# Shaping a nanobody against a bacterial SnoaL-like protein

A proline in a loop between two strands is the landmark of this site on the target, a bacterial SnoaL-like domain-containing protein. All structures and binding outcomes here are computed predictions, and none comes from an assay.

Target sequence: MIIDEVADRFFAAIESGDTDALLALYAPDAVIWHNEDGTEQTVEQNLRVLRWLTRTVADLEYRDVRRIVHDGGFVQQHLLTGTLPDGEDLAIPAGLFVDVADDHIVRINEYVDSAHLRPLLTTRRTNR

Starting nanobody: EVQLVESGGGLVQPGGSLRLSCAASGFTVGDSMLSWVRQAPGKGLEWVATIMPKEGNTYYVDSVKGRFTISRDNAKKSLYLQMNSLRAEDTAVYYCARYTRKKGGNGGSSRHEHRGQGTLVTVSS

Here is the predicted structure of the unmutated complex.
């Protein structure tokens, strides 16, 4: 599988909420880091975040994708869009540095502006 | 053709309860983001509650949390709003709404909303 295909499958799995596909694409010891809080997530922690995201935002879509593939992975910028529960639009520009080995994601560094994240971070599930 | 028809509105005393229904056709209820919105006399539309597609997570505006419950029944093609402990400020025309993204994949503020004709709820002593 080529690196571009790994990337395509990864973002498509997020758009569809397919956490089994996401698990299969991560190396078991992969690390996911976000600039927003500076924390390193395990695969299990990240999948819980992604499942929450896909349940909370309707019609998630990665748009305006610009990707550069290199020998060790890829770099991508995009606009993540969707609809929040109150009907307002979500639109998050992001940049990612992704390391890929043996057709598995081994590390993600994701950069976003916290101002764009604020509407999502204030959203709470009410049926816990 | 997408259709939404609200019913169950009426006159009720403060502290009372009503159950609103929304009959849906032209789409699969369980695959859609569905909401109740309301418009009080002389006011703009206010979002009230949403049930998300698939797993059905629910969200409410703060003023109705703990008093209102949104639900759906996929077999009956229906969306519901159970309203308890009603207050005068809940007086409004209530609409059910279905949200979709506009064709062409354009992002930002482009979304498409279908609403029914509404059902009037009056809370008065």
């Amino acid at each position: 599988m080529i690196i571009d295909e790994v990337a395509d499958r990864f973002f498509a799995a997020i758009e569809s909420g397919d956490t089994d596909a996401l698990l299969a694409l991560y190396a078991p010891d992969a690390v996911i880091w976000h600039n927003e809080d500076g924390t390193e997530q395990t695969v299990e922690q990240n999948l819980r975040v992604l499942r929450w995201l896909t349940r909370t935002v309707a019609d998630l879509e990665y748009r305006d994708v610009r990707r550069i593939v290199h020998d060790g992975g890829f770099v991508q910028q995009h606009l993540l869009t969707g609809t929040l529960p109150d009907g307002e639009d979500l639109a998050i520009p992001a940049g990612l540095f992704v390391d890929v080995a043996d057709d598995h994601i081994v590390r993600i560094n994701e950069y976003v502006d916290s101002a764009h994240l604020r509407p999502l971070l204030t959203t709470r599930r009410t049926n816990r | 053709e997408v259709q939404l028809v609200e019913s169950g509105g009426g006159l009720v005393q403060p502290g009372g309860s009503l159950r609103l229904s929304c009959a849906a056709s032209g789409f699969t209820v369980g695959d859609s983001m569905l909401s109740w919105v309301r418009q009080a006399p002389g006011k703009g539309l206010e979002w009230v509650a949403t049930i998300m597609p698939k797993e059905g997570n629910t969200y409410y505006v703060d003023s109705v949390k703990g008093r209102f419950t949104i639900s759906r029944d996929n077999a009956k093609k229906s969306l519901y709003l159970q309203m308890n402990s009603l207050r005068a400020e809940d007086t409004a025309v209530y609409y059910c709404a279905r949200y979709t993204r506009k064709k062409g994949g354009n992002g930002g503020s482009s979304r498409h909303e279908h609403r029914g004709q509404g059902t009037l709820v009056t809370v008065s002593s």

Residues are numbered sequentially along each chain, not by an antibody scheme. At the start, the binder's Met33, Trp47, Thr50, Met52 and Tyr59 surround that proline, Pro85, while CDR3 reaches the neighbouring strands. Each step makes one swap in the incumbent, the best design so far.

## Step 1: G105P

Problem: What does G105P, in the binder's CDR3, do to predicted affinity?

Solution: Predicted affinity is higher, and Pro105 is kept. The glycine's backbone hydrogen bond to target Arg63 disappears, and proline makes no lasting contact. However, binder Arg101 gains hydrogen bonds to the target's Gly82 backbone and Thr83, plus a salt bridge to Asp89. Proline restricts the backbone, so it may help by shaping the loop.

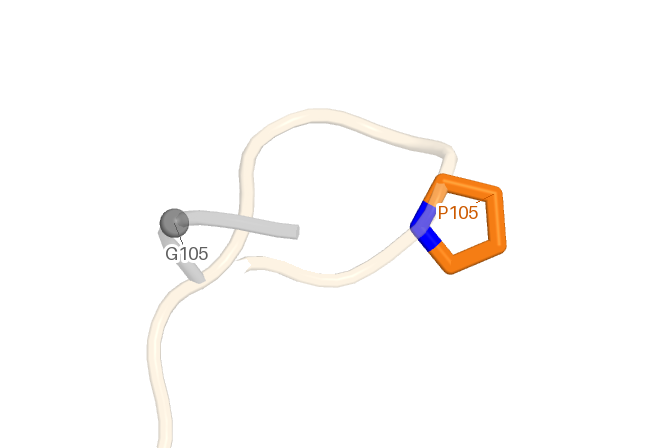
G105P is shown with the old binder laid onto the new pose, old side chain gray and new orange, and no target residue (blue in other close-ups) near enough to draw. These views use one predicted model apiece and draw its polar contacts as dashes; a bond that most other predictions lack is treated as absent in the text.

## Step 2: Y59H

Problem: How does Y59H, a smaller ring in CDR2, compare?

Solution: It scores level with the incumbent, so Tyr59 stays. Both rings rest against target Thr56 and Pro85. Histidine gives up the hydrogen bond to Thr56 and the contact with Thr123 but bonds to Asn127, apparently an even trade.

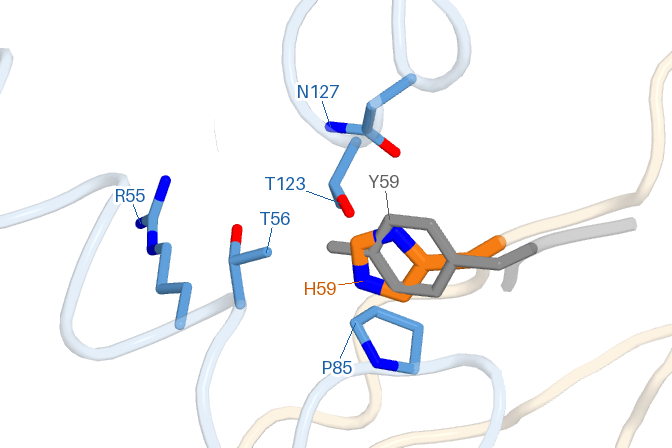
Y59H is shown with target Thr56, Pro85, Thr123 and Asn127.

## Step 3: S109D

Problem: What follows when S109D adds a negative charge to CDR3?

Solution: Predicted affinity is about the same, and serine remains. A hydrogen bond to target Arg63 becomes a salt bridge, but the aspartate also sits near target Glu61, whose like charge may cancel the benefit. Binder Tyr59 also loses touch with target Thr123.

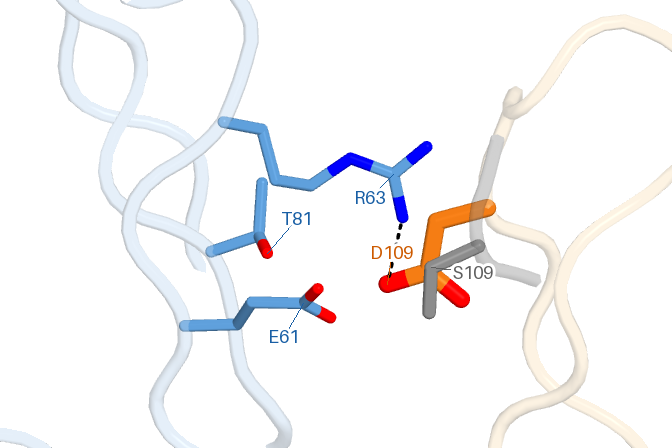
S109D appears beside target Glu61, Arg63 and Thr81.

## Step 4: Y59F

Problem: Y59F removes a hydroxyl from CDR2. How does the design fare?

Solution: It outperforms the incumbent in silico and replaces it. Phenylalanine stays against target Thr56 and Pro85 and meets Asn127 in place of Thr123. The hydrogen bond to Thr56 is gone, which suggests that this spot prefers a nonpolar ring to the more polar tyrosine or histidine.

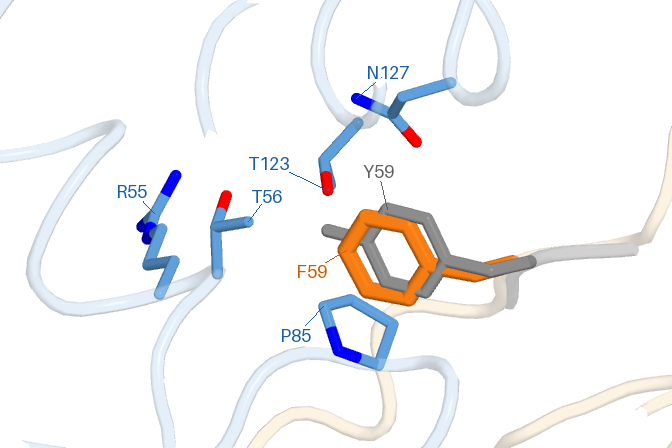
Y59F is drawn among target Thr56, Pro85, Thr123 and Asn127.

## Step 5: S109F

Problem: What is expected of S109F, an aromatic swap in CDR3?

Solution: It is expected to hurt and is dropped. Serine only grazes target Glu61, Arg63 and Thr81, whereas phenylalanine leans on Arg63. Meanwhile target Thr83 loses its hydrogen bond with binder Arg101 and its contact with binder Arg111, so the bulky ring may displace the loop.

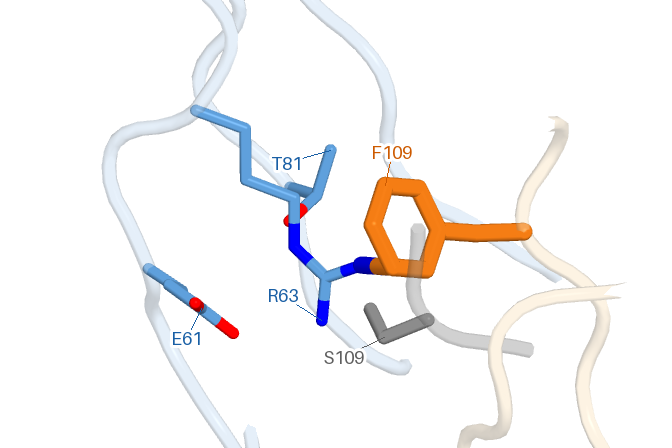
S109F is shown near target Glu61, Arg63 and Thr81.

## Step 6: M33A

Problem: M33A shortens a CDR1 side chain. Where does that leave predicted affinity?

Solution: Predicted affinity is far lower, so Met33 stays. Methionine lies against target Ala58, Thr83 and Pro85, while alanine scarcely reaches Ala58. Binder Met52 picks up target Thr56, but binder Arg111 loses Thr83. The swap probably leaves a hollow that the long, nonpolar side chain had filled.

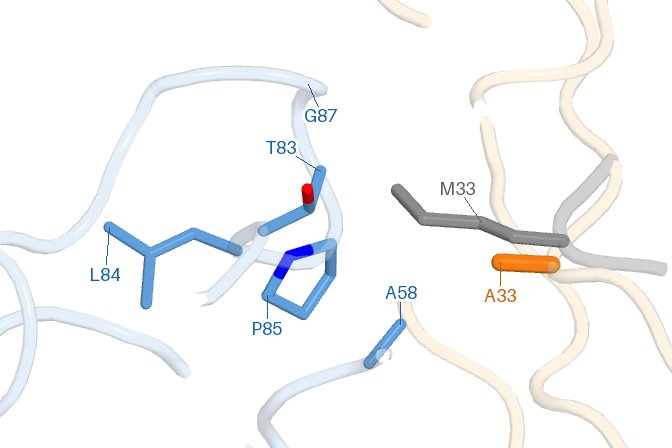
M33A appears with target Ala58, Thr83 and Pro85.

## Step 7: N57D

Problem: How does N57D, from amide to acid in CDR2, score?

Solution: It scores above the incumbent and is carried forward. Asparagine already touches target Arg55, and aspartate adds a salt bridge with almost the same shape. Binder Glu55 also comes against that arginine. Matching its positive charge is the likely benefit.

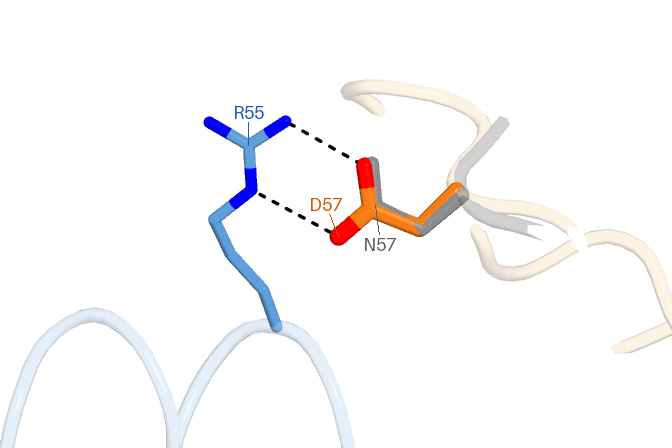
N57D is shown beside target Arg55.

## Step 8: S109G

Problem: What happens when S109G removes a CDR3 side chain?

Solution: The prediction hardly moves, and the incumbent stands. Serine's hydrogen bond, now to target Glu61, is lost, and glycine only brushes Arg63 and Asp89. That bond seems to contribute little.

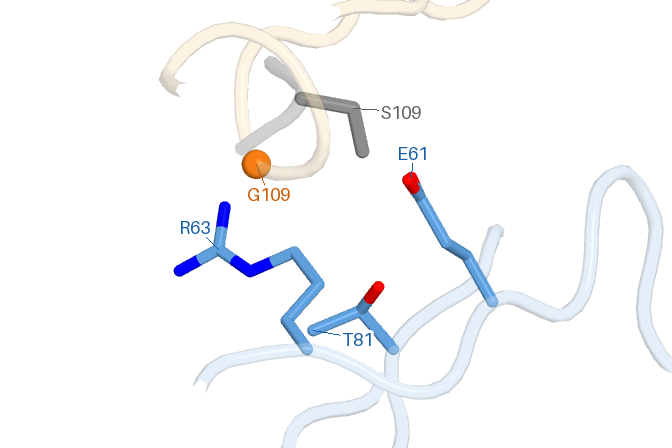
S109G is drawn with target Glu61, Arg63 and Thr81.

## Step 9: M52Q

Problem: Does M52Q, a polar swap in CDR2, alter predicted affinity?

Solution: Not appreciably, so methionine remains. Its contact with target Pro85 gives way to a hydrogen bond from glutamine to the Thr56 backbone, and one plausibly offsets the other.

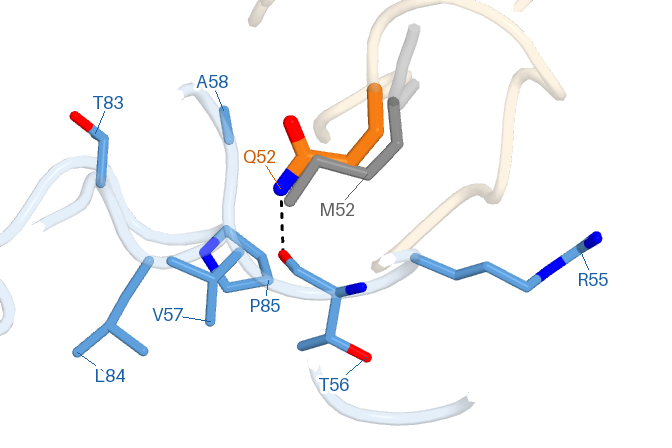
M52Q appears among target Thr56, Val57, Ala58 and Pro85.

## Step 10: R111Q

Problem: R111Q takes a positive charge from CDR3. What results?

Solution: The two designs perform alike in silico, and Arg111 stays. Glutamine preserves the hydrogen bond to the backbone of target Gly87, though not the snug fit there, and its own backbone bonds to Asp89. The charge appears dispensable.

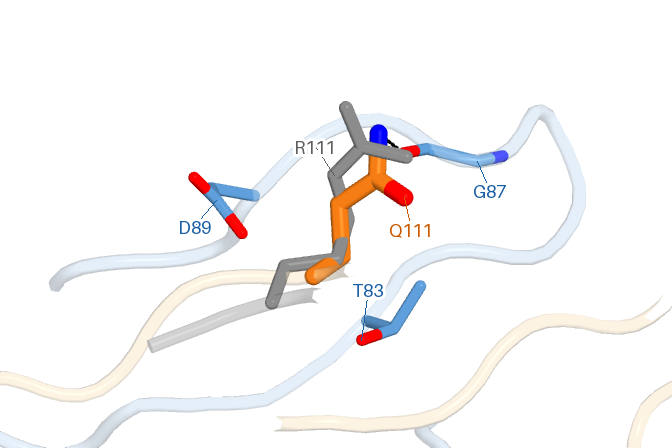
R111Q is shown with target Thr83, Gly87 and Asp89.

## Step 11: Y99S

Problem: How does the design fare when Y99S removes a CDR3 ring?

Solution: It roughly ties the incumbent and is set aside. Tyrosine rests on target Gly87, while serine just skims Thr83. Binder Arg111 gains a salt bridge to target Asp89 as binder Arg101 loses its bond to the Gly82 backbone, so the changes may balance.

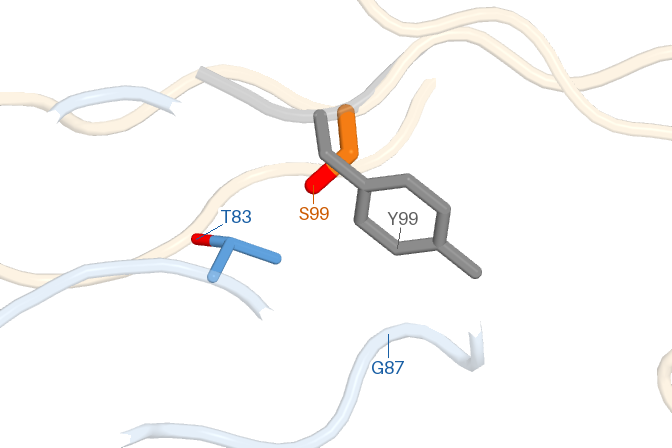
Y99S is drawn beside target Thr83 and Gly87.

## Step 12: T58V

Problem: What does T58V, a methyl for a hydroxyl in CDR2, do?

Solution: It is expected neither to help nor to hurt, and threonine stays. Both side chains make only glancing contact with target Asn127, and valine also with Arg128, probably too little for their chemistry to matter.

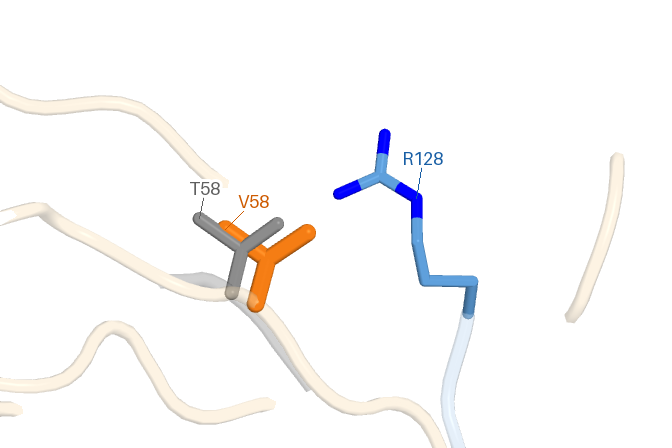
T58V appears near target Arg128.

## Step 13: S109N

Problem: Where does S109N, which puts an amide in CDR3, score?

Solution: It scores alongside the incumbent and is not adopted. Asparagine keeps serine's hydrogen bond to target Glu61 and adds one to Arg63. Such bonds may gain little because they replace bonds to water.

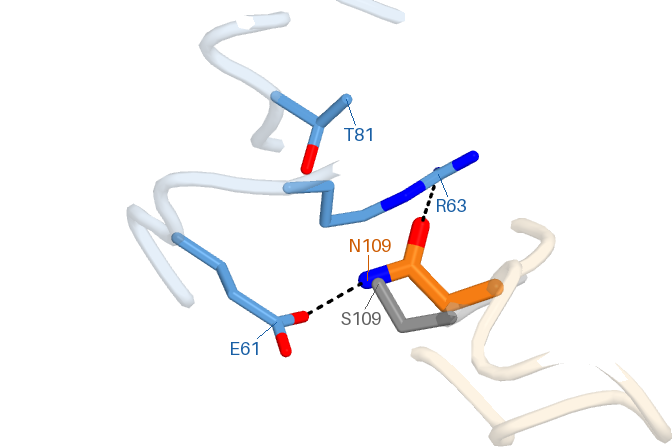
S109N is shown with target Glu61, Arg63 and Thr81.

## Step 14: E113M

Problem: E113M replaces a CDR3 acid with a nonpolar side chain. What is expected?

Solution: The swap is expected to help, and Met113 joins the incumbent. Neither residue holds a lasting contact with the target, so the contacts do not explain the gain.

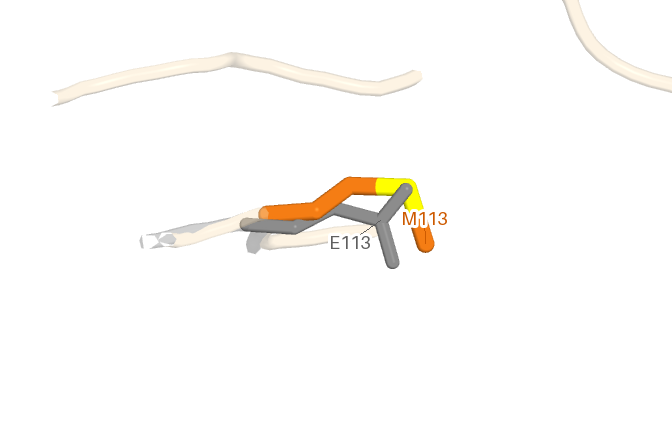
E113M is shown with no target residue close enough to draw.

## Step 15: E55Q

Problem: What comes of neutralizing a CDR2 acid with E55Q?

Solution: Predicted affinity holds steady, and binder Glu55 remains. Either side chain lies along target Arg55. With binder Asp57 supplying the salt bridge, another acid may be unnecessary.

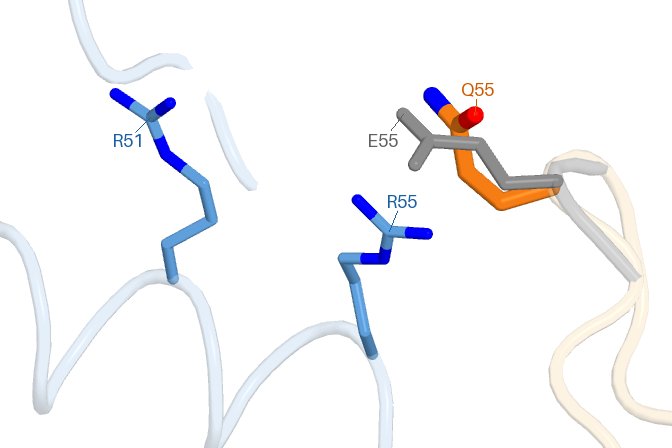
E55Q appears with target Arg51 and Arg55.

## Step 16: S35Y

Problem: How does S35Y, a larger side chain in CDR1, perform?

Solution: It underperforms in silico, so Ser35 stays. Serine hardly meets target Pro85, whereas tyrosine presses on Asp86 and Gly87 and bonds to the Gly87 backbone. Binder Arg111 loses its fit against Gly87, though it gains a salt bridge to Asp89. Binder Met52 leaves target Thr56, and binder Arg101 nears the like-charged target Arg63. The ring may crowd its neighbours out of better positions.

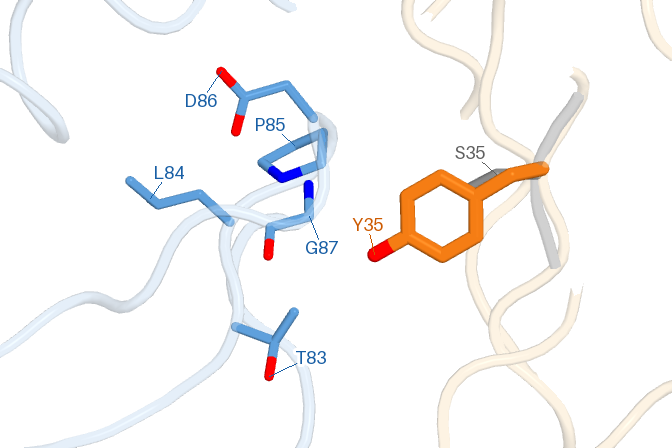
S35Y is drawn with target Pro85, Asp86 and Gly87.

## Step 17: F59N

Problem: F59N exchanges a CDR2 ring for an amide. How does it score?

Solution: It scores below the incumbent and is discarded. Phenylalanine now spans target Thr56, Pro85, Thr123 and Asn127. Asparagine keeps Pro85 and hydrogen-bonds to Asn127, and binder Met52 gains contact with Pro85, but this apparently cannot make up for leaving the threonines.

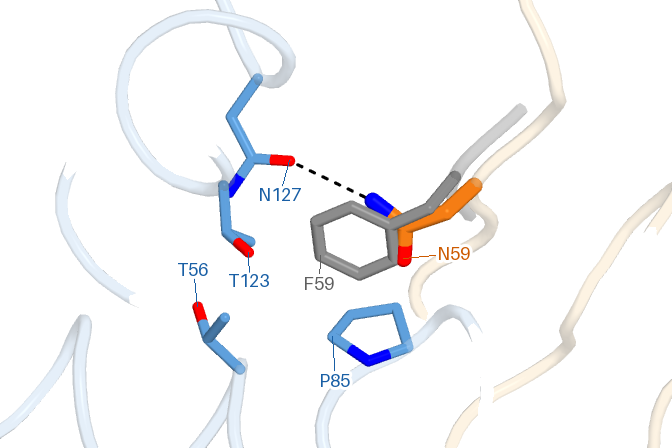
F59N is shown among target Thr56, Pro85, Thr123 and Asn127.

## Step 18: F59L

Problem: What does the aliphatic swap F59L do at the same position?

Solution: Predicted affinity is far lower, and Phe59 stays. Leucine touches target Pro85 and Asn127 but loses Thr56 and Thr123, while binder Met52 again meets Pro85. Being nonpolar seems insufficient without the ring's breadth. The contacts leave it unclear why the drop is so much larger than with asparagine.

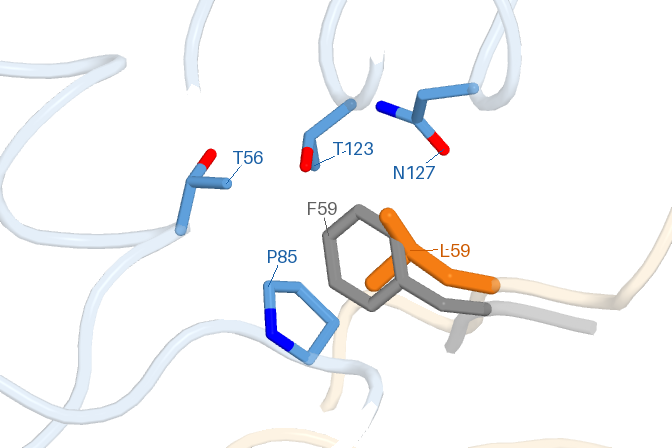
F59L appears among target Thr56, Pro85, Thr123 and Asn127.

## The final design

The best design carries G105P, Y59F, N57D and E113M. It scores far above the start, and its interface is predicted with confidence.

Final sequence: EVQLVESGGGLVQPGGSLRLSCAASGFTVGDSMLSWVRQAPGKGLEWVATIMPKEGDTFYVDSVKGRFTISRDNAKKSLYLQMNSLRAEDTAVYYCARYTRKKGPNGGSSRHMHRGQGTLVTVSS

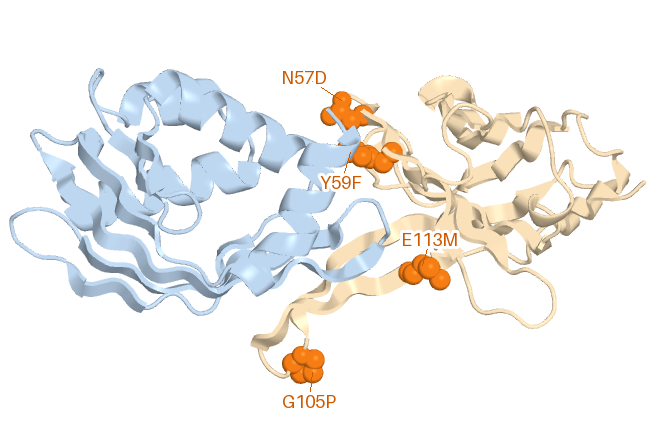
The final complex shows the target in pale blue and the binder in pale orange, with side chains that differ from the start as orange spheres.

## What this target wants from a binder

The predictions favor a nonpolar cradle around target Pro85, with a long side chain such as methionine at binder position 33 and a plain aromatic ring at 59. Binder Trp47 and Thr50 hydrogen-bond to that proline's backbone, although no swap tests them. Opposite target Arg55, an acid is favored at binder position 57.

In CDR3, the predictions favor proline at 105, perhaps because it positions binder Arg101 against target Gly82, Thr83 and Asp89, and methionine at 113, for reasons the contacts do not show. Binder positions 52, 55, 58, 99 and 111 each tolerate the swap tried, and 109 accepts small or polar residues.

The changes to avoid, as modelled, are trimming Met33 to alanine, removing the ring at 59, and placing bulky aromatics at 35 or 109, where new contacts come with the loss of existing ones.